Designing a minibinder against a fungal cell wall protein

The target is a protein from the Eurotiales fungi annotated for cell wall beta-glucan synthesis, and the sequence here may be one domain of it. The site is a largely hydrophobic surface of beta strands, bordered by loops carrying acidic side chains.

Target sequence: MKSFVFAALAITGTAQRIWIQAPVLDQQVIPGDDLVIEIQSEDSSTPYTDIAAAIGIQPWSRGSYDGELGEYLVYQGNWSIEGFAYPQGGLYTNVTVTVPSDVPLGPAVLSVAMFQVYSSENSPSLETASTNISVVSSS

Starting binder sequence: MNTSAALIIRLVRFERKSKGGDEEEALELYIKTMRKIRKEKKSGKIDPEDAKLFKKYVRLVAKKYKPYIEEYDKEDNKDDD

Co-folded model of the target and the binder:
Amino acid sequence: MKSFVFAALAITGTAQRIWIQAPVLDQQVIPGDDLVIEIQSEDSSTPYTDIAAAIGIQPWSRGSYDGELGEYLVYQGNWSIEGFAYPQGGLYTNVTVTVPSDVPLGPAVLSVAMFQVYSSENSPSLETASTNISVVSSS
Amino acid sequence: MNTSAALIIRLVRFERKSKGGDEEEALELYIKTMRKIRKEKKSGKIDPEDAKLFKKYVRLVAKKYKPYIEEYDKEDNKDDD
């Protein structure tokens, strides 16, 4: 029996407070094209705000990129919740980025780091999530 | 845009090295991260309230994994706005 780990990218060994809703696991992306990235976060009983996020891509062919989000940084900036992700129940934001034109074809990891602040005690947190994407040729 | 991706990346790296790195490496990254936050506040790339939150996070990470940085934390606080 073959095992499929569909939600493995949402599992980091700690409680997952953000996750990547788009791109979906192994979604095909094309260098130079736009890519919509949707990040959802837990609708916590303790109010929080998103302050900023960074999103990067690391091709599998280039190995791990220790301590960083990847060789190809595709987003950096302020981040704010757009709304509720009914029926998933999370909070969401969508951003459109450009896939770097020079990213190698093949599998890659897309990683997000999001800086959040909980209103109780003004408590900052840094949340991360990753998913796999498939970089493919347009032709 | 009020936040640099370089700050987020530095926070990720500092946290990883605080958990698993040696004390001297973690202290070096602490100092460099705090200097970067101050530089970006001074240049206007992040607003002062966000800078306070980034510094608070760096201190929380250090306190959790490398509590010996407390002495530098006291000296560093003299430079806070």

The 81-residue binder uses its N-terminal loop and its first and third helices. The first helix lies against target Ala54, Leu73 and Gln76, the third against target Phe115, Val117 and Pro124 to Leu126. All structures and outcomes here are computed predictions, and none is a laboratory measurement. Mutations always refer to the binder, and each variant is compared with the working design, the best so far, which is initially the starting sequence.

The first variant combines Leu53→Ser and Tyr57→His, and predicted binding is about the same. Leu53 rests on target Phe115 and Val117, which serine only grazes. Histidine keeps a flat ring against target Phe115, Pro124 and Leu126, though it misses Ser125. The working design stays as it is.

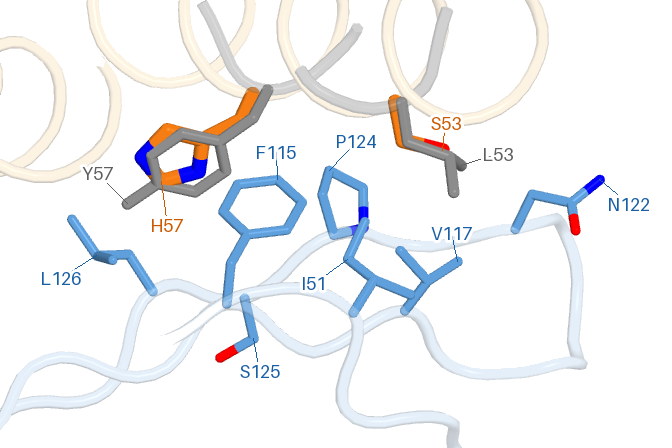
Leu53→Ser and Tyr57→His near target Phe115, Val117, Pro124 and Leu126, with old side chains gray, new ones orange and target residues blue. Dashes in these pictures mark polar contacts in a single prediction; the discussion ignores those that don't recur across predictions.

With Leu53→Ala alone, computed binding again holds level. Alanine still touches target Phe115 but cannot reach Val117, and the salt bridge from binder Arg16 to target Asp66 disappears. Neither loss seems to matter much, but the mutation is not kept.

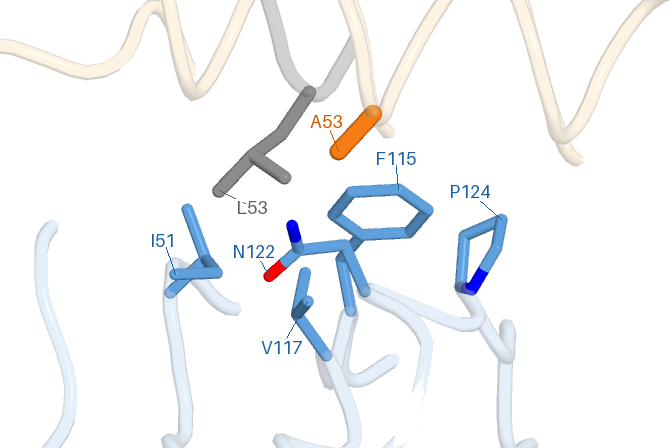
Leu53→Ala beside target Phe115 and Val117.

Ala5→Ile together with Leu60→Val gives weaker predicted binding. Ala5 sits against target Leu73 and Gln76 and makes a backbone hydrogen bond to Gln76. With isoleucine the binder shifts, the bond is lost, and the side chain meets target Ala54 and Phe115 in place of Leu73. Val60 keeps leucine's contact with target Pro124 and adds Asn122. Crowding at position 5 is plausible, though either mutation could be responsible.

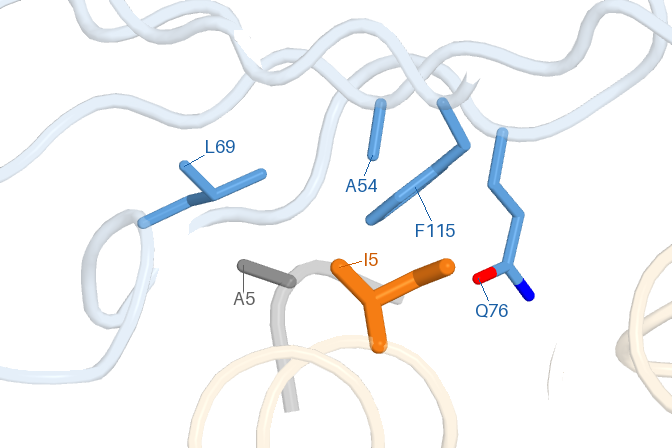
Ala5→Ile near target Ala54, Gln76 and Phe115, with the old binder laid onto the new pose.

Under Tyr57→Leu, computed binding goes down sharply. Tyrosine covers target Phe115, Pro124, Ser125 and Leu126, while leucine no longer reaches Leu126. Since histidine was tolerated, the likely requirement is a flat aromatic face, which stacks well against proline and phenylalanine rings.

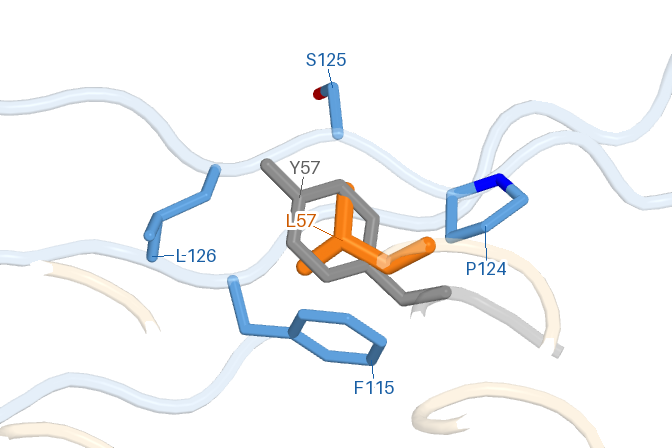
Tyr57→Leu against target Phe115, Pro124, Ser125 and Leu126.

Next come Leu11→Val and Phe54→Leu, and predicted binding is weaker. Both original residues lean on target Phe115. The shorter valine withdraws and only brushes target Leu126, while Leu54 maintains contact without a ring. Poorer coverage of Phe115 may be the cost, but the two effects cannot be separated here.

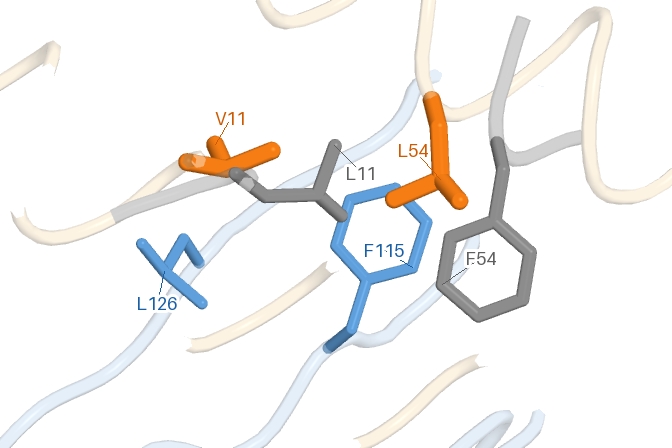
Leu11→Val and Phe54→Leu with target Phe115 and Leu126.

For Met1→Glu with Phe54→Thr, computed binding goes down. Methionine lies on target Gln76 and Gly77, whereas glutamate finds no stable partner. Threonine hardly reaches target Phe115, which also loses binder Leu53. Each mutation removes nonpolar packing, so both may contribute.

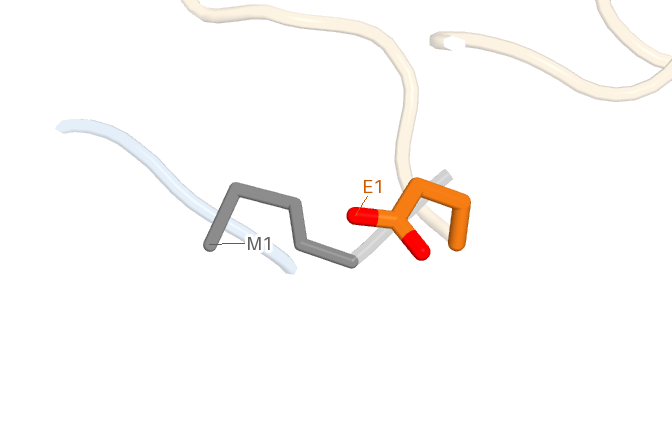
Met1→Glu, with the old binder laid onto the new pose and no target residue near enough to draw.

Pairing Tyr57→Trp with Leu60→Gln makes predicted binding stronger. Tryptophan covers the same target residues as tyrosine, Phe115 and Pro124 to Leu126, and glutamine replaces leucine against Pro124. A broader ring could bury this patch more fully, and a polar side chain may suit its edge, but neither can be credited alone. The gain comes despite the loss of binder Arg16's salt bridge to target Asp66. This variant becomes the working design.

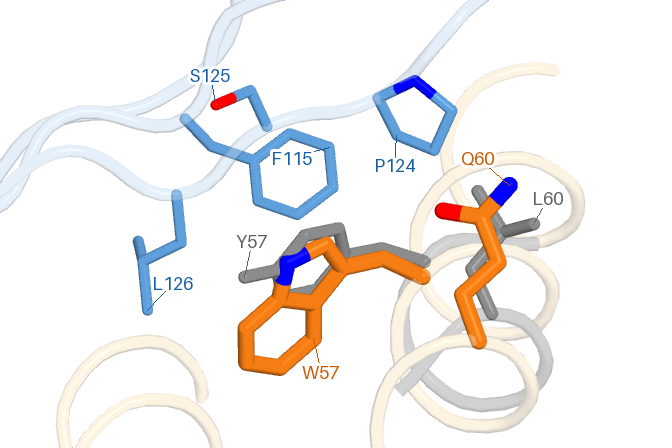
Tyr57→Trp and Leu60→Gln by target Phe115, Pro124, Ser125 and Leu126.

Computed binding goes up with Ile9→Lys. In the working design, isoleucine touches target Leu69. Lysine lays its hydrocarbon stem along Leu69 and Leu73 and hydrogen-bonds to the backbone of target Gly70. A long chain with a positive tip seems well matched to a place where hydrophobic surface meets an acidic loop. Lys9 joins Trp57 and Gln60 in the working design.

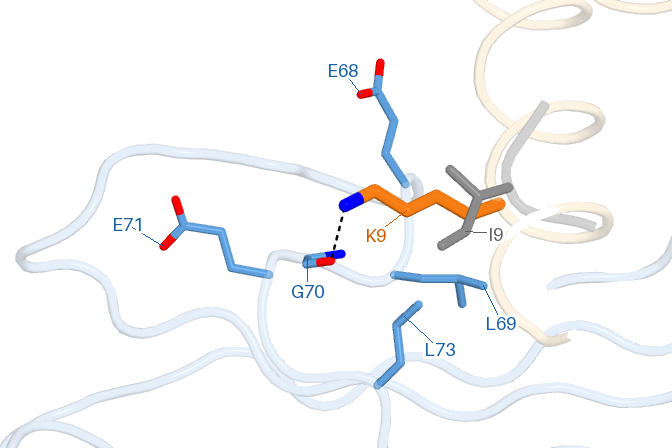
Ile9→Lys among target Glu68, Leu69, Gly70 and Leu73.

Ile8→Trp and Asp50→Val together leave predicted binding much weaker. Isoleucine sits on target Ala54, while tryptophan spreads over Ala52, Ala53, Ala54 and Ala113. Valine largely gives up aspartate's contact with target Ile51. Binder Asn2, Thr3 and Lys9 also lose contacts, so the large ring may unseat its neighbors, although Val50 could share the blame.

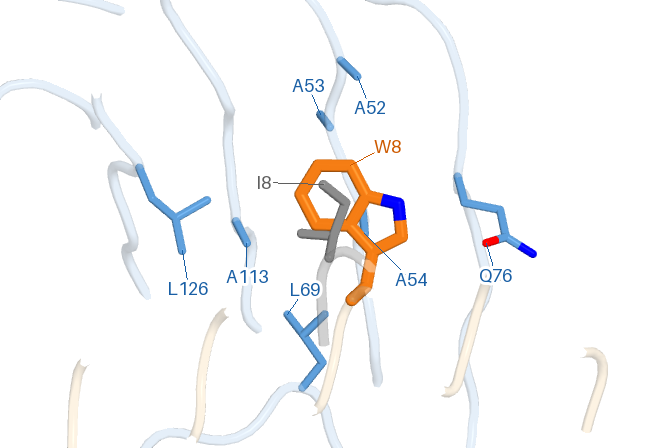
Ile8→Trp over target Ala52, Ala53, Ala54 and Ala113.

On its own, Ala5→Val lowers computed binding. Valine retains the packing on target Leu73 and Gln76 and adds Ala54, but the backbone hydrogen bond to Gln76 is gone, as it was with isoleucine. A small side chain probably lets the binder's backbone approach closely enough to form it.

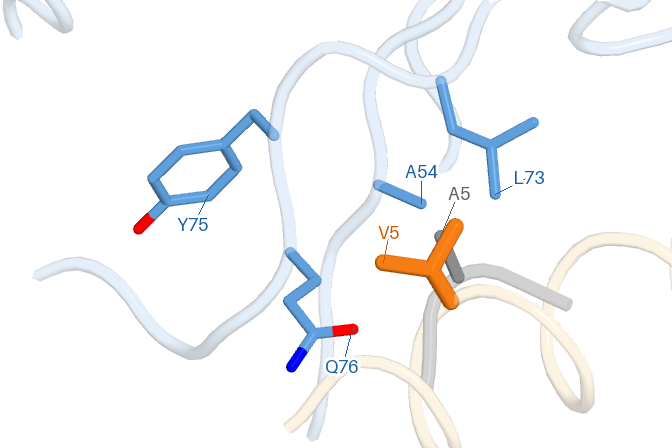
Ala5→Val next to target Ala54, Leu73 and Gln76.

When Leu53→Phe accompanies Trp57→Phe, predicted binding is far weaker. Leu53 now rests on target Ile51 and Val117, and phenylalanine adds Phe115, while binder Asp50 leaves Ile51. The smaller ring at 57 keeps target Phe115, Pro124 and Leu126 but drops Ser125. This pair cannot show which change is costly.

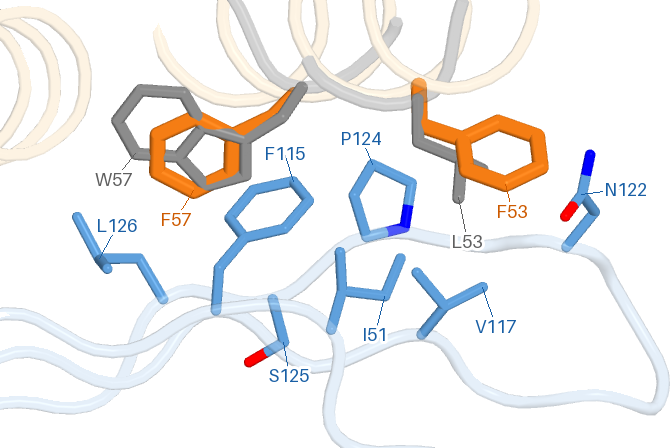
Leu53→Phe and Trp57→Phe around target Ile51, Phe115, Val117 and Pro124.

Leu53→Phe by itself also sends computed binding steeply down, so the previous result says little about Phe57. The ring at 53 extends leucine's reach to target Phe115 and Pro124, yet binder Asn2, Thr3 and Asp50 lose their contacts. As serine and alanine were tolerated earlier, the likely problem is excess bulk disturbing the fit.

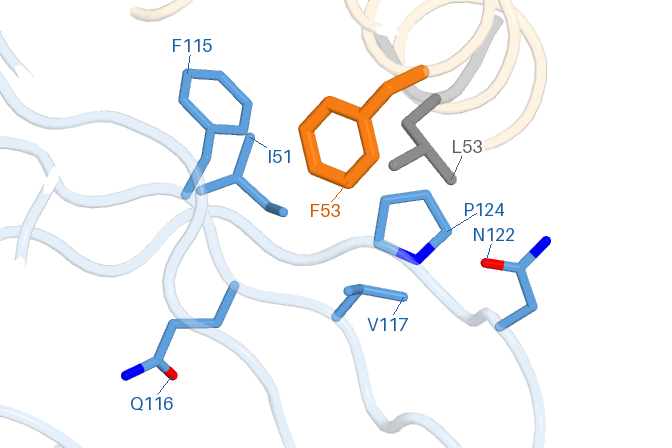
Leu53→Phe amid target Ile51, Phe115, Val117 and Pro124.

The combination of Arg13→His and Trp57→Leu has much weaker predicted binding. Arginine forms a salt bridge with target Glu68, while the shorter, mostly neutral histidine only skims that loop. Leucine touches the same target residues as tryptophan, but without an aromatic face. This agrees with the earlier leucine result, though the lost salt bridge may matter too.

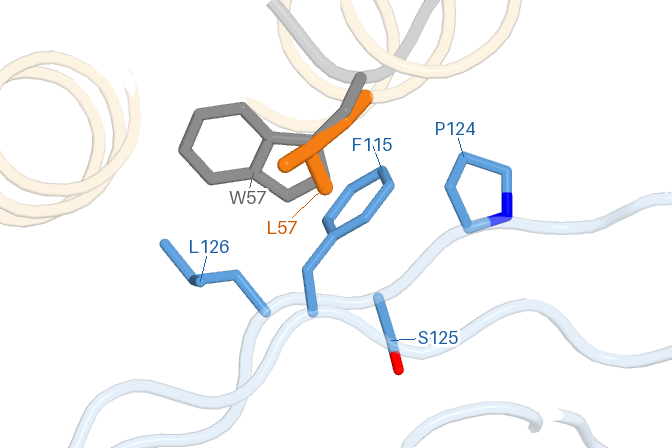
Trp57→Leu against target Phe115, Pro124, Ser125 and Leu126.

With only Phe54→Leu, computed binding falls a long way. Phenylalanine spans target Ile51 and Phe115, whereas leucine holds just Phe115, and binder Leu11 loses its contact there. The ring appears to organize this hydrophobic cluster, which fits the earlier variants with leucine or threonine here.

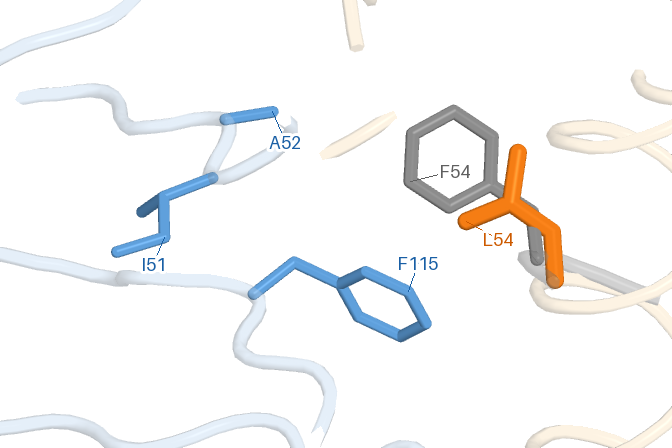
Phe54→Leu near target Ile51, Ala52 and Phe115.

Glu15→Arg leaves predicted binding essentially unchanged. Glutamate scarcely meets target Leu126, while arginine lies against it and hydrogen-bonds to its backbone and to target Thr128. The added contacts do not explain the flat result, and the mutation is not carried forward.

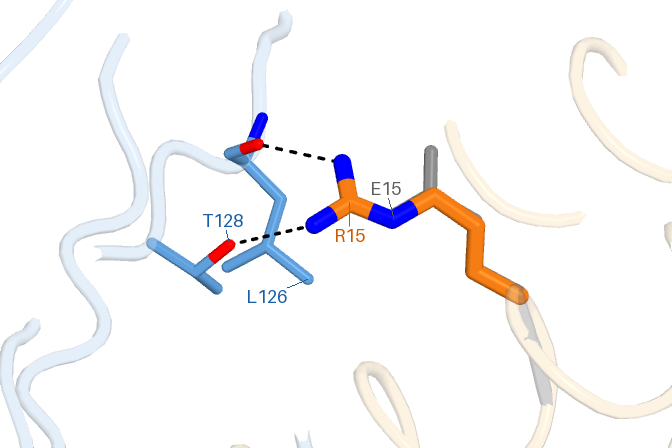
Glu15→Arg beside target Leu126 and Thr128.

With Ala5→Gln and Phe54→Arg, predicted binding is far weaker, and the binder cannot be placed reliably. New contacts therefore cannot be read. Glutamine presumably crowds the approach to target Gln76, and arginine would bring a charge to hydrophobic Ile51 and Phe115. Either could be enough.

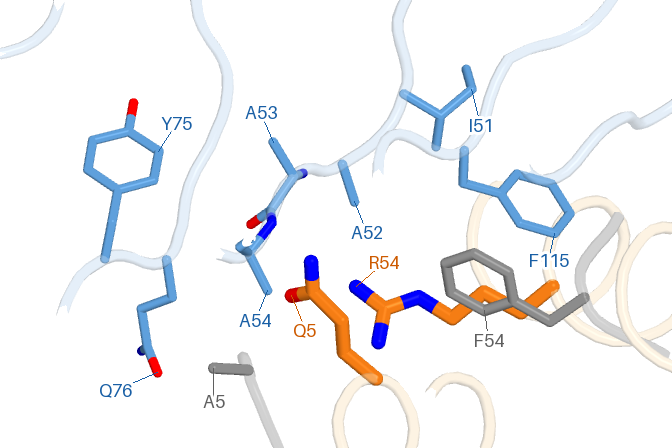
Ala5→Gln and Phe54→Arg near target Ile51, Gln76 and Phe115, with the variant laid onto the earlier design's pose.

The best design overall carries Ile9→Lys, Tyr57→Trp and Leu60→Gln. Its predicted binding is much stronger than that of the starting design, and its interface is modelled with confidence.

Final binder sequence: MNTSAALIKRLVRFERKSKGGDEEEALELYIKTMRKIRKEKKSGKIDPEDAKLFKKWVRQVAKKYKPYIEEYDKEDNKDDD

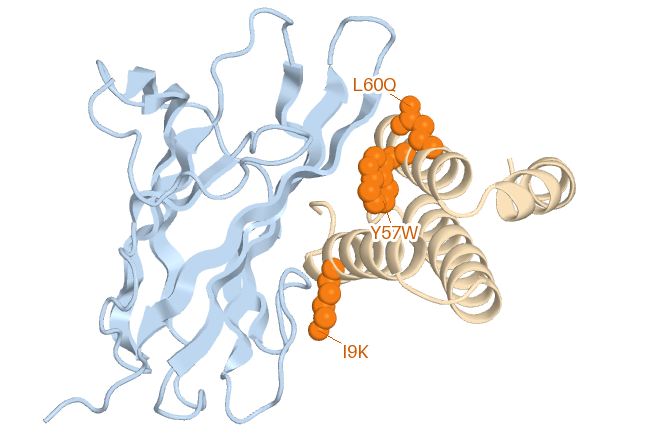
The final complex, with the target pale blue, the binder pale orange and the side chains that differ from the start as orange spheres.

The predictions favor a binder with aromatic side chains on the target's hydrophobic center: phenylalanine at 54 across Ile51 and Phe115, and a ring at 57 over Phe115 and Pro124 to Leu126. Tryptophan does best there, in the company of Gln60. They favor alanine at 5, preserving the backbone bond to target Gln76, and lysine at 9, packing on target Leu69 and Leu73 while bonding to Gly70. Ile8, Leu11 and Arg13 are reasonable to retain, though each was changed only alongside another residue. Position 53 tolerates leucine or something smaller.

The predictions argue against branched side chains at 5, phenylalanine at 53, leucine at 54 or 57 and, less certainly, tryptophan at 8. Extra contacts alone are a poor guide on this target, since several variants gain them while computed binding stays level or goes down.